# Substitutions in a nanobody modelled against 3-oxo-tetronate 4-phosphate decarboxylase

A serine with an acidic residue two positions away on either side marks a surface loop of the target, 3-oxo-tetronate 4-phosphate decarboxylase from uncultured Intestinimonas sp. The binder is a 113-residue nanobody. All structures and outcomes here are computed, not measured.

Target sequence: MKYMPERRLFCELGRRMWEKGWVAANDGNLSMRVESGQLLVTPAGVSKGFMTPDMILLLDASGEPLDPGSPWVPSSELLLHLRCYELHGEINGVCHAHPPYATAFACARLPIDVPILGETLMSLGPVPCAPYARTGTPALALVAAPLLAKYNGVLLANHGAVTLGSDLQAAYLRMETLEHTARIHLNTRLLGGGVSLTSEEAAELR

Starting nanobody: EVQLVESGGGVVQPGGSLRLSCVASRITVANSMNAWYRQTPGNQRDWLATIGPSGRTYYADSVKGRFTVSRDNAKNTVYLQMNSLRPEDTALYYCRDSWINYWGQGTLVTVSS

This is the structural model for those sequences.
């Protein structure tokens, strides 16, 4: 089976996402760009915590399965992933999940763009919230595309979050950072709000 | 309603060239992901080439260097330029729009001595 090390990485990251509570039931999806614009993608209808390497699908650049006889079907959100890769020649990983703290911001339709954490500013950057669109449709990819062209992570209104990376692990780690940051932002609001770094303080980190 | 209509197929000698056209109706090709596939009897469809909304192109190894996918947004048409044709390129050629998962009816290319 082609790409076994990559397929094992999908399974490990899926398990971590499930253990962290970022996905429930069959939600969430991961993809990786490989040779000639081909993609590896997680299947529809499967818990991401229970994947085996054979469940990961190899697709052509247009999203058609290349492995004949596989009983698995690509994620229903495949078009969102395809759009990300079309927007960026240097992105080779996409992570989509429903982490509770980040998704709370998405449901409130609020961005995570105030620089209260230096490390988040350097690794992730600001995270805007895209307008609402129905999940699993081309419209979702269309409304998210302008933000996905500019930002490393984007909240999807009333849905979840997407992060991009130079590889799959980088996209995953950005989702970890996003959720961690979202949790801290919510907690600072309980304390009366966070204090932003000044321009001078932020410049010292660069 | 939505239609993708391929044309430009025909009989050509080995080493020759053909340009296939795929005219779209009721959708625009400018912001879409369009692709060409081919199929011989008894076999699965083979992916050949893809052009995305930004104009990025991708090719299967079997046709890289010989085939070129392009798009004319003003004519709402996707093209496949096929050069250095071989007998094994004989097939029914389909265009596809990946956004709406729609396939054309196909156009036949025959490469024969």
């Amino acid at each position: 089976m082609k790409y076994m090390p990559e397929r094992r990485l999908f399974c490990e990251l899926g398990r971590r996402m499930w253990e962290k509570g970022w996905v429930a039931a069959n939600d969430g999806n991961l993809s990786m760009r490989v040779e000639s614009g081909q993609l590896l993608v997680t299947p529809a209808g499967v818990s991401k915590g229970f994947m085996t390497p054979d469940m990961i699908l190899l697709l052509d650049a247009s999203g058609e399965p290349l492995d004949p006889g596989s009983p698995w079907v690509p994620s229903s959100e495949l078009l969102l992933h395809l759009r990300c890769y079309e927007l960026h020649g240097e992105i080779n990983g996409v992570c989509h999940a429903h982490p509770p703290y980040a998704t709370a911001f998405a449901c409130a339709r609020l961005p995570i763009d105030v620089p209260i954490l230096g490390e988040t500013l350097m690794s992730l950057g600001p995270v805007p919230c895209a307008p609402y669109a129905r999940t699993g449709t081309p419209a979702l990819a269309l409304v998210a595309a302008p933000l996905l062209a500019k930002y490393n992570g984007v909240l999807l209104a009333n849905h979840g979050a997407v992060t991009l990376g130079s590889d799959l692990q980088a996209a995953y780690l950005r989702m970890e950072t996003l959720e961690h940051t979202a949790r801290i932002h919510l907690n600072t609001r309980l304390l009366g709000g966070g204090v932003s770094l000044t321009s001078e303080e932020a410049a010292e980190l660069r | 309603e939505v239609q993708l209509v391929e044309s430009g197929g025909g009989v050509v000698q080995p080493g020759g060239s053909l340009r296939l056209s795929c005219v779209a109706s009721r959708i625009t090709v400018a912001n879409s992901m369009n692709a060409w596939y081919r199929q011989t009897p008894g076999n699965q469809r083979d992916w050949l080439a893809t052009i995305g909304p930004s104009g990025r192109t991708y090719y299967a190894d079997s046709v890289k260097g010989r085939f070129t996918v392009s798009r004319d947004n003003a004519k709402n048409t996707v093209y496949l330029q096929m050069n250095s044709l071989r007998p094994e390129d004989t097939a029914l050629y389909y265009c596809r729009d990946s956004w709406i998962n729609y396939w054309g009816q196909g156009t036949l290319v025959t490469v024969s001595s």

Numbering runs sequentially along each chain, without an antibody scheme. The starting nanobody meets the target's Asp60–Glu64 loop, which holds that serine, Ser62, and a helix bearing Leu79, Arg83 and Glu86. Each step modifies the reference, the best design so far.

## 1. p.Met33Leu/p.Trp99Phe

The modelled interface improves with p.Met33Leu/p.Trp99Phe, and the pair becomes the reference. In CDR1, Met33 rests against target Glu86, whereas Leu33 meets Ser62 and Leu82, a plausible hydrophobic partner. In CDR3, Phe99 only grazes target Leu79 and Arg83, which the larger tryptophan lies against. Binder Ser98 also settles closer to Ser62. Neither substitution can be credited alone.

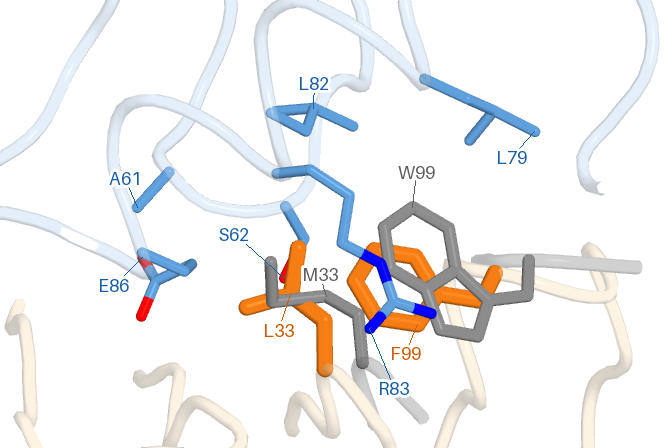
Substitutions p.Met33Leu/p.Trp99Phe near target Ser62, Leu79, Leu82, Arg83 and Glu86, with old side chains gray, new ones orange and target residues blue. In every panel, a dashed line is a polar contact in that particular model; the text counts only contacts that most of the models share.

## 2. p.Arg56His

Substitution p.Arg56His is predicted to impair binding severely. Arg56, in CDR2, lies against target Glu86 and hydrogen-bonds to the backbone of Tyr85 and Glu86, despite the like charge of target Arg33 nearby. The variant cannot be placed reliably, perhaps because histidine is shorter and mostly uncharged.

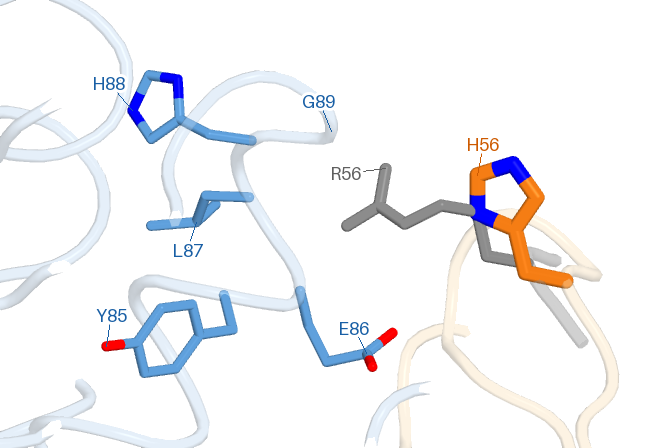
Substitution p.Arg56His beside target Tyr85, Glu86 and Leu87.

## 3. p.Thr50Lys/p.Arg56Val

With p.Thr50Lys/p.Arg56Val, the nanobody is much less likely to bind, by the model. Thr50, in CDR2, touches target Ala61 and hydrogen-bonds to Ser62. A long lysine may crowd that loop, and valine cannot make the side-chain hydrogen bonds of Arg56. No dependable complex emerges to separate these possibilities.

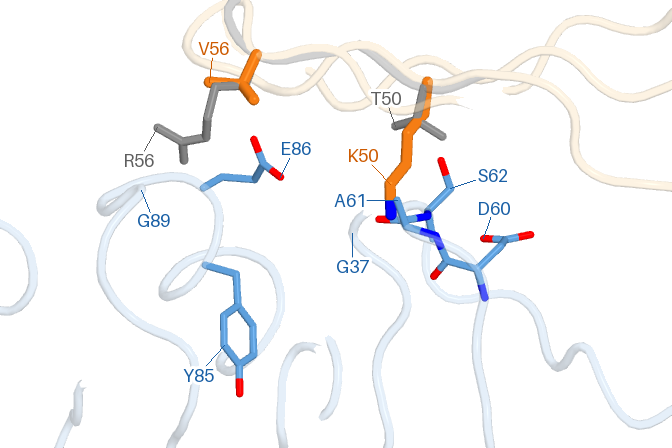
Substitutions p.Thr50Lys/p.Arg56Val near target Ala61, Ser62 and Glu86, overlaid on the earlier pose.

## 4. p.Phe99Leu

The CDR3 substitution p.Phe99Leu is predicted to be deleterious. Phe99 has only glancing contact with target Leu79 and Arg83, so the contacts do little to explain why the leucine variant lacks a well-defined position. An aromatic ring may cover the helix or support CDR3 better.

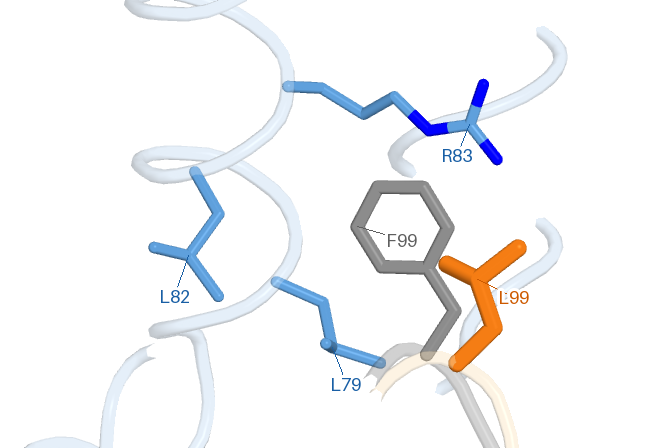
Substitution p.Phe99Leu facing target Leu79, Leu82 and Arg83, overlaid on the earlier pose.

## 5. p.Leu33Phe

Introducing p.Leu33Phe is predicted to be neutral, and Leu33 stays. The ring keeps target Leu82 but exchanges Ser62 for Glu86. Elsewhere, binder Gly55 gains a backbone hydrogen bond to Glu86 and Phe99 reaches target Pro138, while Ser98 fits less closely against Ser62. These shifts appear to balance.

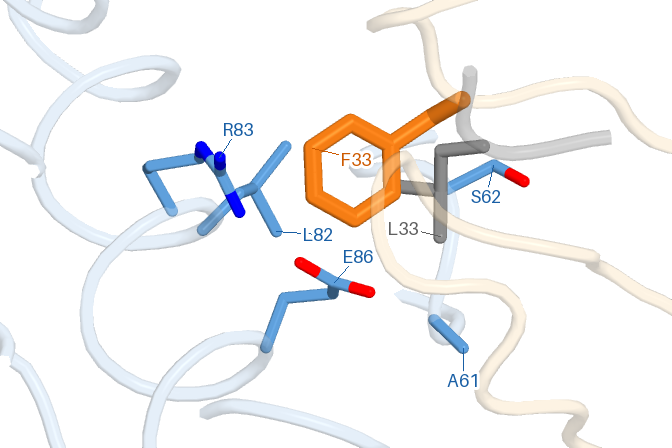
Substitution p.Leu33Phe among target Ser62, Leu82 and Glu86.

## 6. p.Arg96Asn

The modelled interface deteriorates sharply with p.Arg96Asn. Arg96, in CDR3, lies along target Glu64, forms a salt bridge with it and hydrogen-bonds to the Ser62 backbone. Asparagine has neither the charge nor the reach, which probably explains why the variant finds no convincing fit.

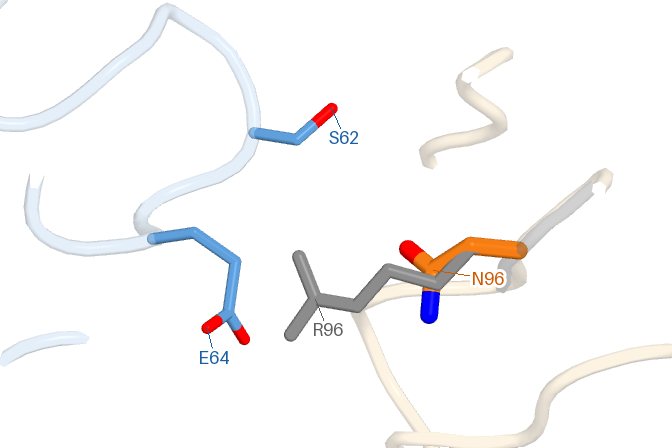
Substitution p.Arg96Asn near target Ser62 and Glu64, overlaid on the earlier pose.

## 7. p.Tyr58Leu/p.Ser98Gln

The pair p.Tyr58Leu/p.Ser98Gln is predicted to be very harmful. Tyr58, in CDR2, covers target Gly37 and Ala61 and hydrogen-bonds to target Arg33, while Ser98 sits against Ser62 and bonds to its backbone and side chain. Leucine removes the ring and hydroxyl, and glutamine adds bulk. Either could explain the uncertain placement that results.

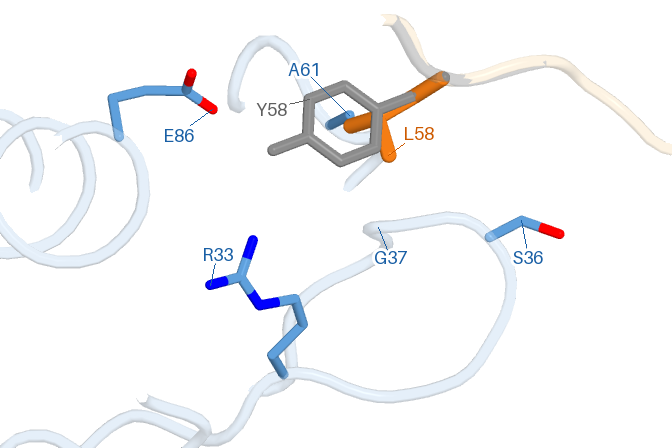
Substitution p.Tyr58Leu near target Arg33, Gly37 and Ala61, overlaid on the earlier pose.

## 8. p.Thr50Ala

Substitution p.Thr50Ala is predicted to be harmless but no better, so the reference keeps threonine. Alanine gives up the contact with target Ala61 and the hydrogen bond to Ser62, which it merely brushes. Binder Tyr58 also loses Gly37 and Ala61. Framework Trp47 gains a hydrogen bond to Ser62, possibly compensating.

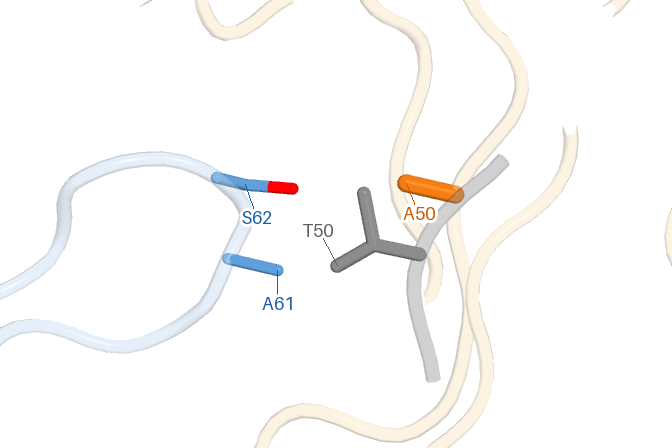
Substitution p.Thr50Ala beside target Ala61 and Ser62.

## 9. p.Gly52Asn/p.Ser98Asn

By the model, p.Gly52Asn/p.Ser98Asn makes the nanobody far less likely to bind. Gly52, in CDR2, just reaches target Glu86, and Ser98 nestles against Ser62. Both positions grow, and the variant has no trustworthy orientation. Crowding or a distorted CDR2 may be responsible.

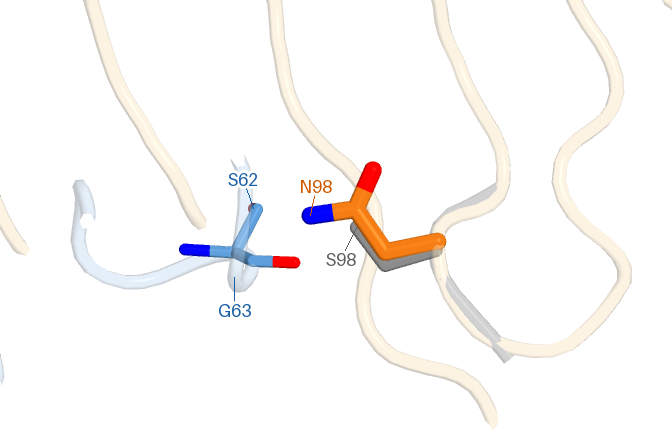
Substitution p.Ser98Asn near target Ser62 and Gly63, overlaid on the earlier pose.

## 10. p.Gly52Leu/p.Ser98Asn

Combining p.Gly52Leu/p.Ser98Asn is also predicted to be strongly deleterious. Again the complex is poorly defined, so a hydrophobic side chain near target Glu86 does not rescue the pair. Because both variants replace the Ser98 bonded to target Ser62 with asparagine, neither shows whether Gly52 itself is needed.

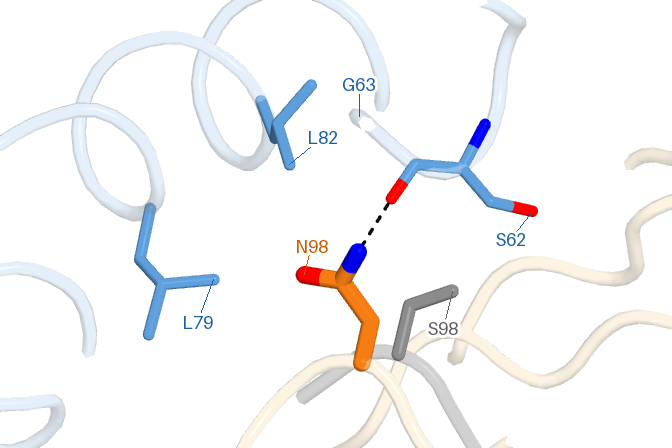
Substitution p.Ser98Asn with target Ser62, Gly63, Leu79 and Leu82.

## 11. p.Ala35Gln/p.Thr50Asn

A large deterioration of the modelled interface follows p.Ala35Gln/p.Thr50Asn. Ala35, in CDR1, lightly touches target Ser62, the hydrogen-bond partner of Thr50. The variant does not dock reliably. Since alanine is tolerated at position 50, added bulk at either position seems a likelier cause than the lost bond.

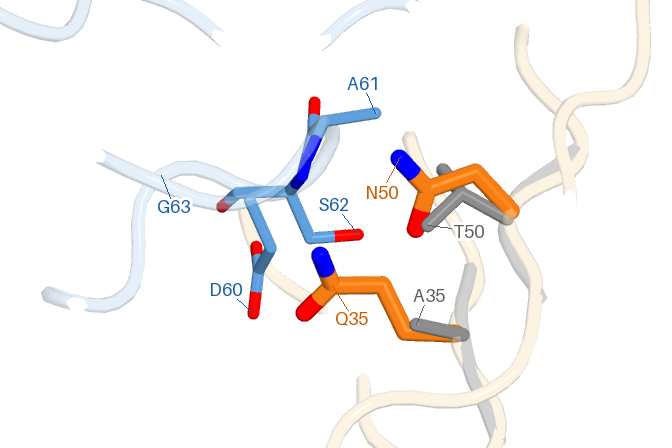
Substitutions p.Ala35Gln/p.Thr50Asn along target Asp60 to Gly63, overlaid on the earlier pose.

## 12. p.Ser54Arg

Substitution p.Ser54Arg is predicted to improve binding greatly and is carried forward. In the reference, Ser54 of CDR2 scarcely reaches target Glu86, whereas arginine hydrogen-bonds to the Leu87 backbone. Its length and positive charge probably suit the exposed carbonyls at this helix end. Binder Tyr58 gains contact with Ser36, and Phe99 with Leu82, although Arg56 loses its bond to the Glu86 backbone.

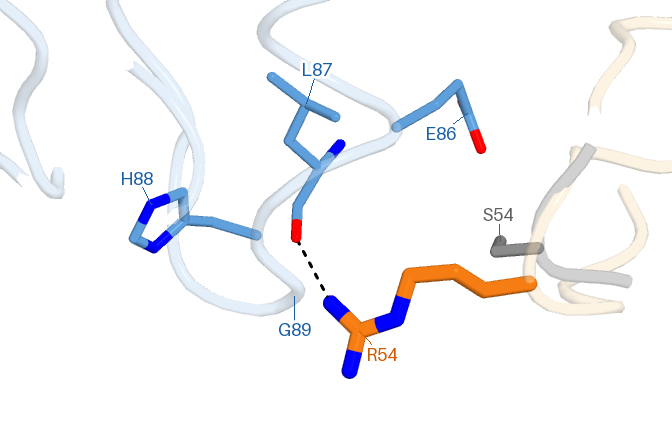
Substitution p.Ser54Arg near target Glu86, Leu87, His88 and Gly89.

## 13. p.Thr28Ser/p.Ser98Ala

Together, p.Thr28Ser/p.Ser98Ala are predicted to be beneficial, and both enter the reference. Position 28, in CDR1, has no consistent target contact before or after. Ala98 stays against target Ser62 but drops the hydrogen bond to its backbone. Small size may therefore matter more than polarity here, though the contacts neither explain the gain nor assign it to one substitution.

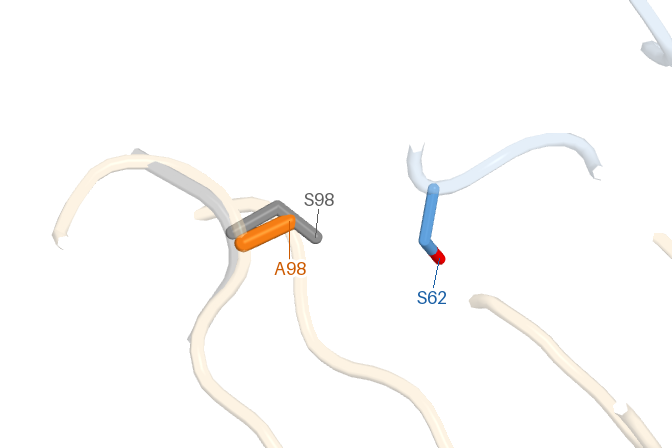
Substitution p.Ser98Ala beside target Ser62.

## 14. p.Arg56Gly/p.Tyr58Trp

The pair p.Arg56Gly/p.Tyr58Trp is predicted to impair binding markedly. In this reference, Arg56 shows only its proximity to the like-charged target Arg33, while Tyr58 lies over Ser36, Gly37 and Ala61 and hydrogen-bonds to Glu86. The variant's position is unresolved. Tryptophan may fit poorly without that hydroxyl, or glycine may loosen CDR2.

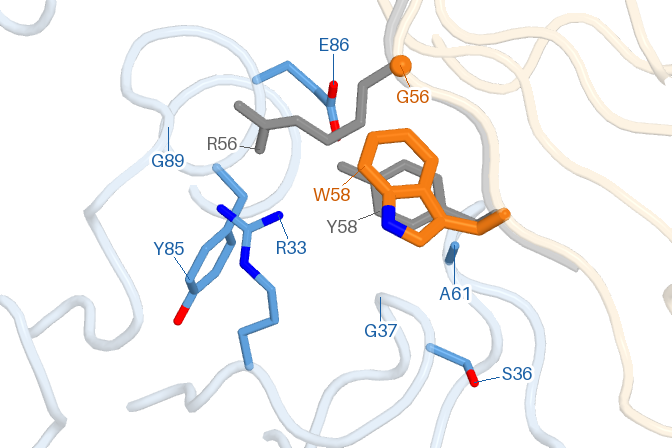
Substitutions p.Arg56Gly/p.Tyr58Trp near target Arg33, Ser36, Gly37, Ala61 and Glu86, overlaid on the earlier pose.

## 15. p.Arg96Lys/p.Ala98Met

With p.Arg96Lys/p.Ala98Met, the modelled interface deteriorates badly. Lysine keeps the positive charge but lacks the branched guanidinium with which Arg96 links target Glu64 and the Ser62 backbone. Methionine may also overfill the space Ala98 occupies against Ser62. The model yields no credible complex, and the two effects remain inseparable.

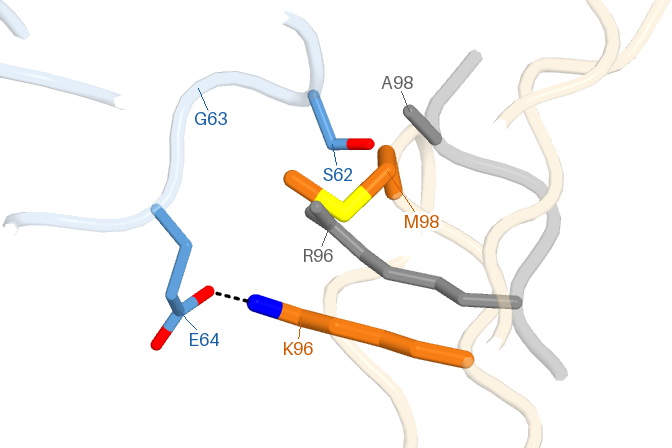
Substitutions p.Arg96Lys/p.Ala98Met facing target Ser62, Gly63 and Glu64.

## Final design and what the target favors

The best design is the reference from step 13, carrying p.Thr28Ser/p.Met33Leu/p.Ser54Arg/p.Ser98Ala/p.Trp99Phe. It has a confidently modelled interface and is far more likely to bind than the starting nanobody, by the model.

Final nanobody: EVQLVESGGGVVQPGGSLRLSCVASRISVANSLNAWYRQTPGNQRDWLATIGPRGRTYYADSVKGRFTVSRDNAKNTVYLQMNSLRPEDTALYYCRDAFINYWGQGTLVTVSS

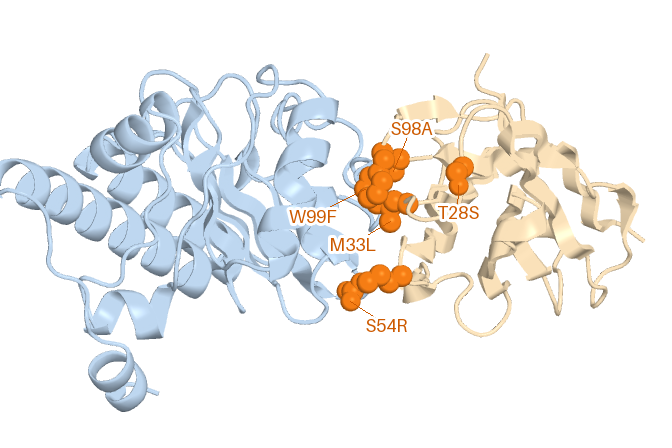
The final complex, with the target pale blue, the binder pale orange and side chains that differ from the start as orange spheres.

At the target's Asp60–Glu64 loop, the predictions favor binder Arg96 paired with Glu64, and small residues around Ser62: threonine or alanine at 50, alanine or serine at 98. Framework Tyr37, Trp47 and Trp103, never varied, lie against the same loop.

Along the target helix, they favor leucine or phenylalanine at binder position 33 and phenylalanine at 99, both meeting Leu82. The clearest single gain comes from Arg54 at the helix end, which in the final model bonds to the Glu86 backbone and rests against His88.

The predictions disfavor shortening binder Arg96, placing leucine at 99, or replacing Arg56, although its final contacts do not explain its value. On evidence from paired substitutions only, they also favor keeping Tyr58 and avoiding larger side chains at positions 35, 50, 52 and 98.